# Minibinder mutations against a bacterial gamma carbonic anhydrase family protein

A methionine flanked by glycines stood out on a loop of the target, a bacterial gamma carbonic anhydrase family protein. Nearby lay hydrophobic strands and a helix.

Target sequence: MNFVAETARVLGDVRLAEGVSVWYGAVLRGDMAPISVGAKTNLQDLCVVHCDWGRDLAIGANVTIGHNAIVHCRRIGDACLIGMGSILLGGAEIGEGCLIGAGAVVREGAKIPPRSIVVGVPGKVIGETTDAQLADFVERAERYWEVAQRHLRGELMPPAV

Starting binder: GEEKEEIAEQLISVAEYQYYDLGGNLDEDELEEFIDLAEQWANNDDSEEVFEELIDMLIEFFV

Backbone model:
Amino acid sequence: MNFVAETARVLGDVRLAEGVSVWYGAVLRGDMAPISVGAKTNLQDLCVVHCDWGRDLAIGANVTIGHNAIVHCRRIGDACLIGMGSILLGGAEIGEGCLIGAGAVVREGAKIPPRSIVVGVPGKVIGETTDAQLADFVERAERYWEVAQRHLRGELMPPAV
Amino acid sequence: GEEKEEIAEQLISVAEYQYYDLGGNLDEDELEEFIDLAEQWANNDDSEEVFEELIDMLIEFFV
Repeated sequence: MNFVAETARVLGDVRLAEGVSVWYGAVLRGDMAPISVGAKTNLQDLCVVHCDWGRDLAIGANVTIGHNAIVHCRRIGDACLIGMGSILLGGAEIGEGCLIGAGAVVREGAKIPPRSIVVGVPGKVIGETTDAQLADFVERAERYWEVAQRHLRGELMPPAV
Repeated sequence: GEEKEEIAEQLISVAEYQYYDLGGNLDEDELEEFIDLAEQWANNDDSEEVFEELIDMLIEFFV
């Protein structure tokens, strides 16, 4: 019911819900505290998921964790889009329906309200996600699970147009 | 303001890195459009239309 790529490392106390996909070269390391990942969340290539000693990390449902992102926070709410190469520092809590832009750095302990758009270094809230954007985030997560199922079947070529 | 200008510069740098160095999924015309939107946003604090288009491109190309 999950996709875990051959080159991914899922270690320690990591709890994956239904339809989670862990992509190539990703590392989820639940050796300091439990890591939980909600349904249909995708953890893309080369991302890192870890947390501080005794500080459980909860990632919600329908979350997209972009390529090469570093997730070292306390919580990511449902239906977030975490941009490629972003960094979520220890203790940060990200509310539901947020967009974290590519390369953004969310400061240690930051409390990001639901529906925030965060960009830059250091990360700044520059606006709010719309209902249409939130629906798009959920659809992206669902589509990523469809792609993961193609990989489970050995279908690694681009689909015919 | 000055803060939006700094953020726009960072967004442009990320987009250029993706296009020139990483072989991302946007083409040259899309890159130019993104840069133009980011610059407009930085210079026009209250434009909802520019902001919405910028964010749509961010979502489409910079996940």

The 63-residue binder met this surface mainly through its first and third helices. All structures and mutation effects here were computed, not measured.

## Q18M+F51I+L58F+V63W

In a word, the prediction was worse. Binder Phe51 in helix 3 had rested on target Ile117, Ile126 and Gly127, and terminal Val63 on target Leu81. The candidate could not be placed reliably, so shrinking the former and enlarging the latter were only possible causes.

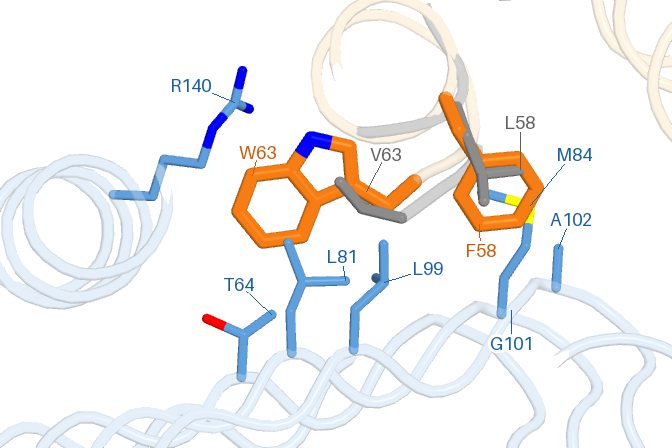
V63W+L58F near target Leu81 and Leu99, with old side chains gray, new ones orange and target residues blue. In every panel, a dashed line is a polar contact in that particular model; only those that persist from model to model count as bonds in the text.

## E3D+W41Y+I55L+E60S

This candidate's predicted engagement with the target faded. Binder Glu3 had formed a salt bridge with target Lys124, while binder Trp41 and Ile55 had covered target Ile126 and Ile117, respectively. Shorter or reshaped side chains may have fitted less well, but no dependable pose emerged.

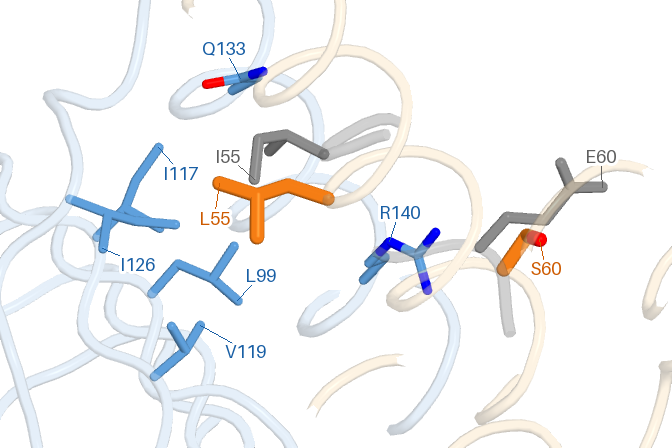
I55L+E60S, laid onto the earlier design's pose, near target Ile117 and Arg140.

## Q18R+I59L+E60D

When these mutations were modeled, the complex was destabilized. Binder Ile59 in helix 3 had nestled against target Leu99, Gln133 and Phe137. Leucine branches differently and perhaps suited that spot less, though the uncertain placement left the cause open.

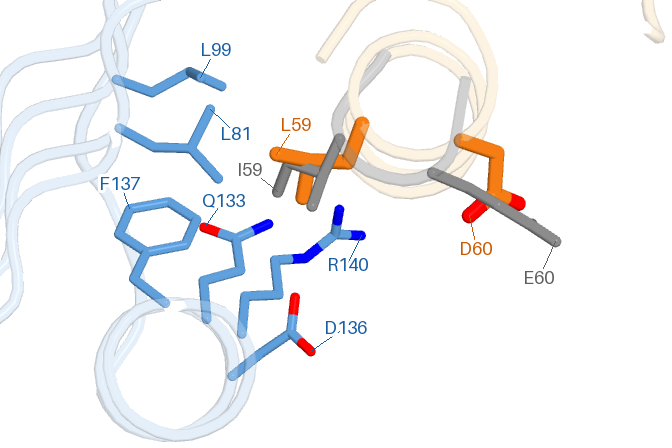
I59L+E60D near target Leu99, Phe137 and Arg140.

## V14I+L58F+F62Q

Judged against the starting design, this candidate's predicted hold was firmer, and it became the best design so far. In helix 3, binder Phe62 had only grazed target Ala102. Gln62 hydrogen-bonded to that residue's backbone and made a backbone-to-backbone hydrogen bond with target Met84. Binder Ile14 and Phe58 both settled against target Val119, while binder Trp41 left target Ile126. An amide plausibly suited the exposed loop backbone better than a ring, although no mutation was tested alone.

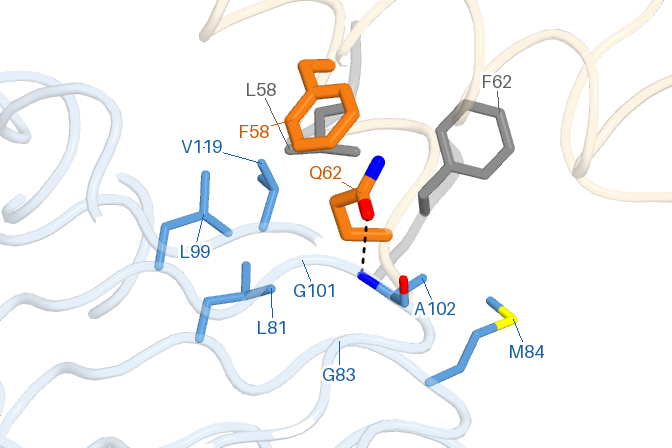
F62Q+L58F near target Met84, Ala102 and Val119.

## N25Y+I55Y+D56T+F61L

Predicted binding worsened sharply. In helix 3, binder Ile55 had lain against target Ile117 and Gln133, and binder Asp56 had hydrogen-bonded to that glutamine. The binder's loop residue Asn25 had touched target Met84. Bulky tyrosines may have crowded these sites, but there was no trustworthy pose to check.

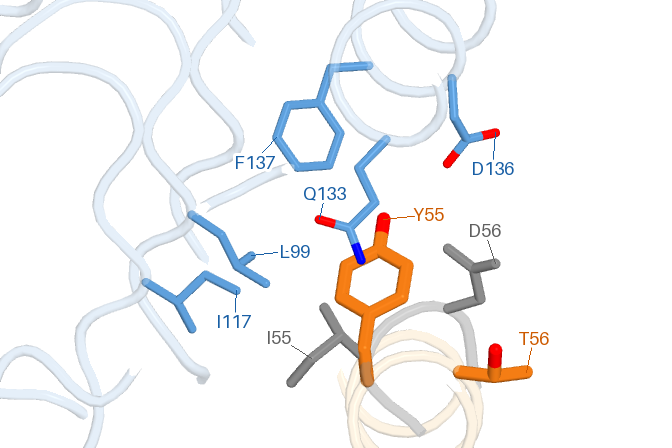
I55Y+D56T near target Ile117 and Gln133.

## Q18A+G24A

This pair was predicted to leave complex formation about the same and was not kept. Both alanines merely brushed target Met84. Binder Leu22 gained contact with that methionine and binder Val63 with target Thr64, while binder Ile59 left target Leu99, perhaps an even trade.

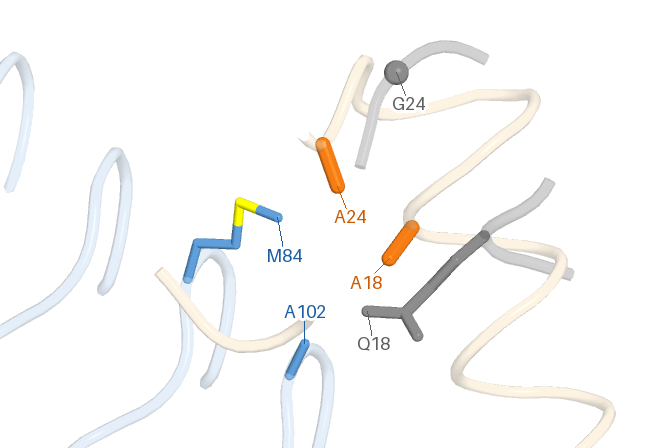
Q18A+G24A near target Met84 and Ala102.

## L11I+I59R+F61L

In short, the prediction was far worse. Binder Leu11 had covered target Ile126, and binder Ile59 had sat against target Leu99 and Phe137. Placing a charged arginine in that greasy patch was a plausible cause, though the candidate's position was unresolved.

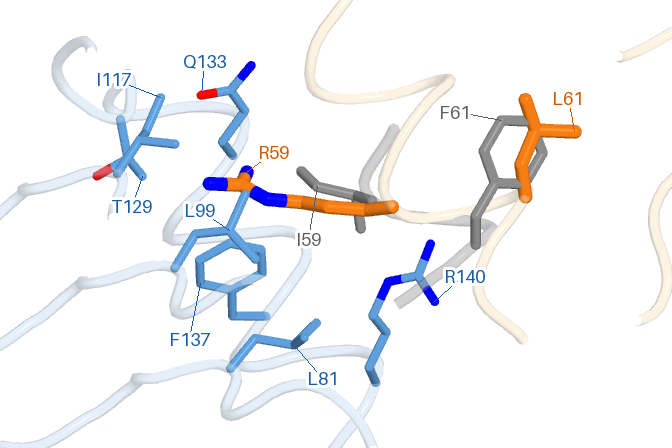
I59R+F61L, laid onto the earlier design's pose, near target Leu99, Gln133 and Phe137.

## I7L+F58Y+V63S

Modeled engagement weakened. Binder Tyr58 stayed on target Val119 and added a hydrogen bond to the target's Ala102 backbone. However, binder Ser63 gave up valine's packing on target Leu81, and binder residues 7 and 11 both came off target Ile126. Lost hydrophobic cover may have outweighed the new polar contacts.

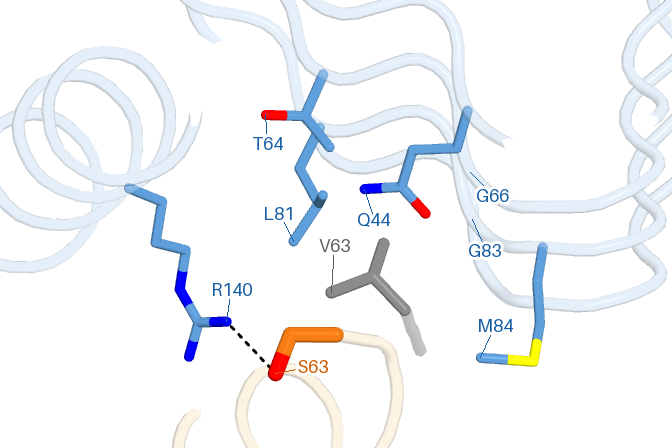
V63S near target Leu81, Met84 and Arg140.

## L11V+Q62F

With these mutations, the modeled complex was greatly destabilized. They shortened the binder side chain that had reached target Ile126 and removed the amide beside the target's Ala102 backbone. No reliable pose remained, but the result fitted a preference for glutamine at binder position 62.

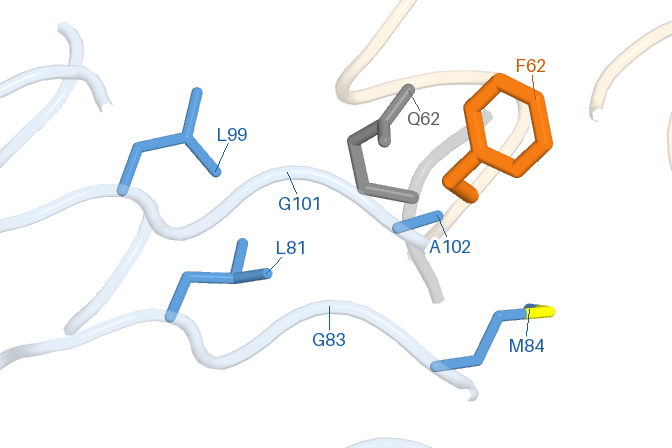
Q62F near target Met84, Gly101 and Ala102.

## Q10L+I14S+E52N

Against the best design so far, the computed hold was firmer, and these mutations were carried forward. In helix 1, binder Leu10 kept glutamine's contact with target Val119 and also leaned on target Lys124. Binder Ser14 traded packing on that valine for a hydrogen bond to the target's Ala102 backbone, again suggesting that this loop suited polar partners. Binder Glu6 gained a salt bridge to target Lys124, and binder Tyr17 reached target Gly103. The gain came despite E52N losing a hydrogen bond to target Thr130.

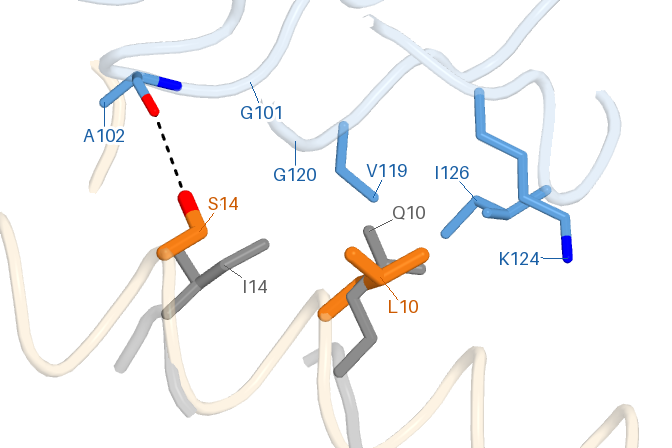
Q10L+I14S near target Ala102, Val119 and Lys124.

## Q18A+D45P

Predicted binding improved, and both mutations stayed. Binder Ala18 drew back from target Ala102, while binder Tyr17 and Gln62 closed onto it. Pro45, in a binder loop, made no lasting target contact but may have stiffened the fold. Q18A had earlier been part of a neutral pair, so the proline or the changed surroundings could have mattered.

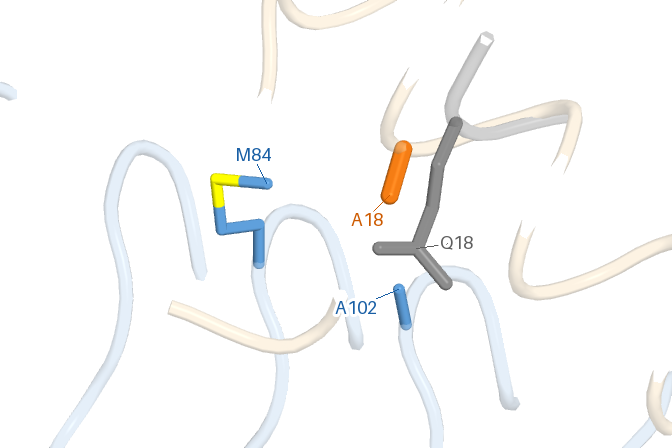
Q18A near target Met84 and Ala102.

## G24A+Q40D+N44G+V50A

This set was predicted to favor complex formation and was retained. Binder Ala24 skimmed target Met84, as glycine had, and the other mutated positions stayed off the interface. Binder Ala18 gained packing on that methionine, and binder Phe51 on target Ile126. The mutated residues' own contacts did not explain the improvement.

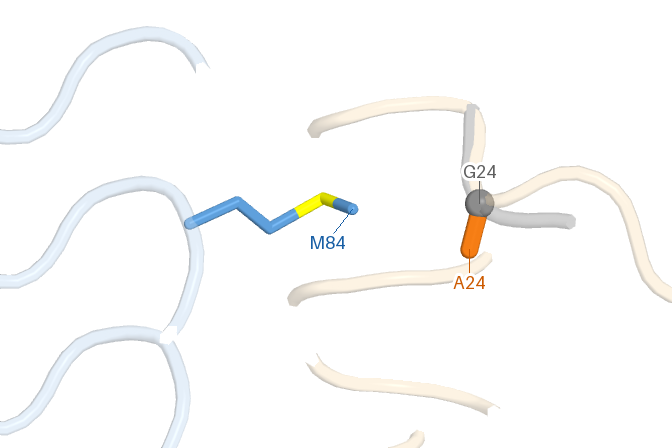
G24A near target Met84.

## Y17N+D56H

Put briefly, the computed result was far worse. Binder Tyr17 in helix 1 had lain over target Ala102 and Gly103, which asparagine scarcely reached. Binder His56 lost aspartate's hydrogen bond to target Gln133. Small loop residues leave room for a flat ring, so losing that cover, the hydrogen bond or both could have been responsible.

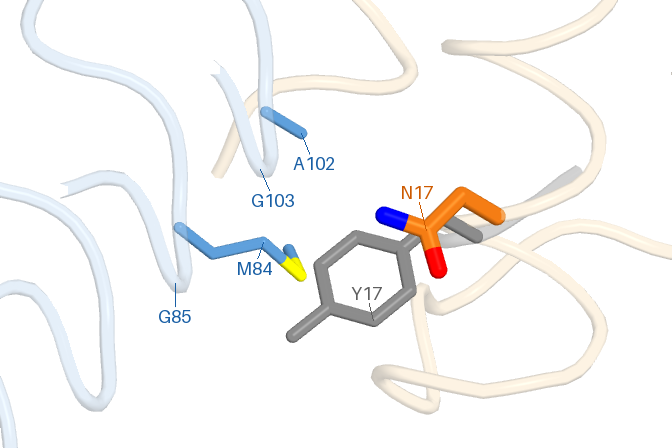
Y17N near target Ala102 and Gly103.

## G1S+L26V+E60K+V63L

Predicted engagement intensified, making this the best design so far. Binder Leu63 kept valine's contacts with target Thr64 and Leu81, possibly filling that patch better. Binder Lys60 gave up glutamate's salt bridge with target Arg140, which therefore seemed dispensable. Binder positions 1 and 26 made no persistent target contact, and the source of the gain remained unclear.

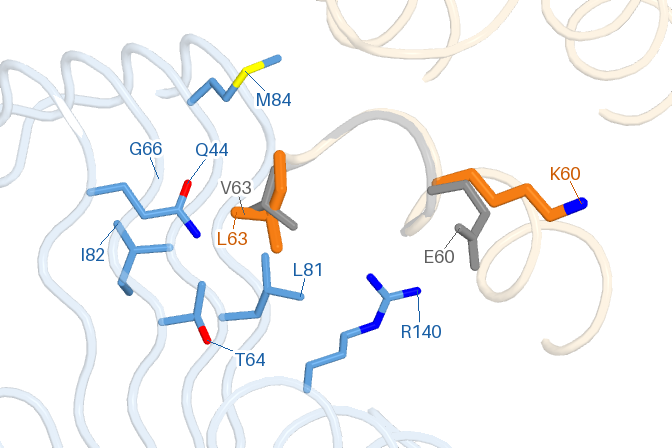
V63L+E60K near target Thr64, Leu81 and Arg140.

## L10E+I59M+F61Y+L63F

When this candidate was modeled, the complex was strongly destabilized. Binder Glu10 put a charge against hydrophobic target Val119, and binder Glu6 lost its salt bridge to target Lys124. Binder Met59 contacted target Asp136 in place of Leu99, while binder Phe63 extended to target Arg140. Poorer hydrophobic matching at positions 10 and 59 was a reasonable explanation.

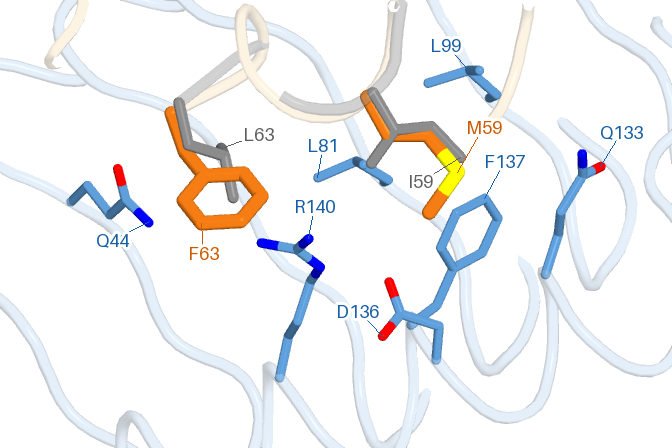
L63F+I59M near target Leu81, Leu99, Asp136 and Arg140.

## I7M+F58S+L63I

Compared with the best design so far, the predicted hold was much looser. Binder Met7 and Ile63 kept their predecessors' partners. Binder Phe58 had spanned target Leu99, Gly101 and Val119, whereas serine only grazed Leu99. Losing the ring probably left a gap in the interface.

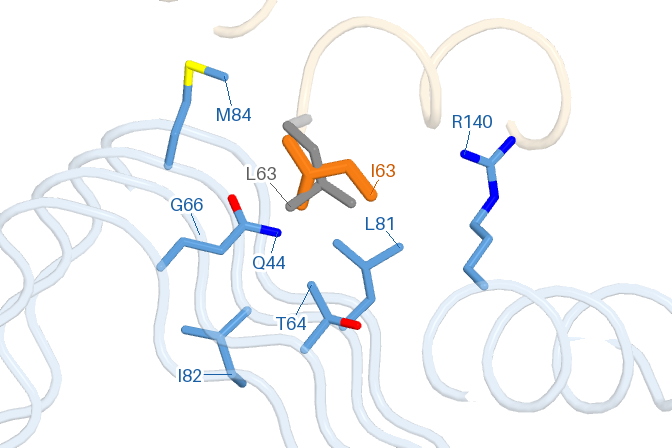
L63I near target Thr64 and Leu81.

## The resulting design

The best design overall was the one completed by G1S+L26V+E60K+V63L, and it was predicted to bind far better than the start.

Final sequence: SEEKEEIAELLISSAEYAYYDLGANVDEDELEEFIDLAEDWANGPDSEEAFNELIDMFIKFQL

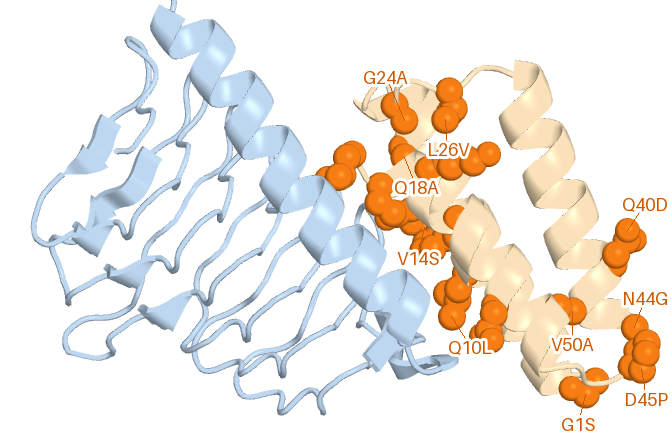
The whole final complex, with the target pale blue, the binder pale orange and side chains that differ from the start as orange spheres.

## What the predictions favored

Because mutations came in groups, these preferences were inferences. The predictions favored hydrophobic cover of the target's strands and neighboring leucines: binder Ile7, Leu10 and Leu11 over target Val119 and Ile126, binder Phe51, Ile55, Phe58 and Ile59 across target Ile117, Leu99 and Phe137, and binder Leu63 on target Leu81.

At the target's Ala102 loop, they favored backbone hydrogen bonds from binder Ser14 and Gln62, with the ring of binder Tyr17 alongside. At the edges, acidic binder Glu6 and Asp56 paired with target Lys124 and Gln133, respectively.

They disfavored candidates with charge at binder positions 10 or 59, serine at 58 or 63, large rings at 55 or 63, or replacements for Tyr17, Asp56, Ile59 or Gln62.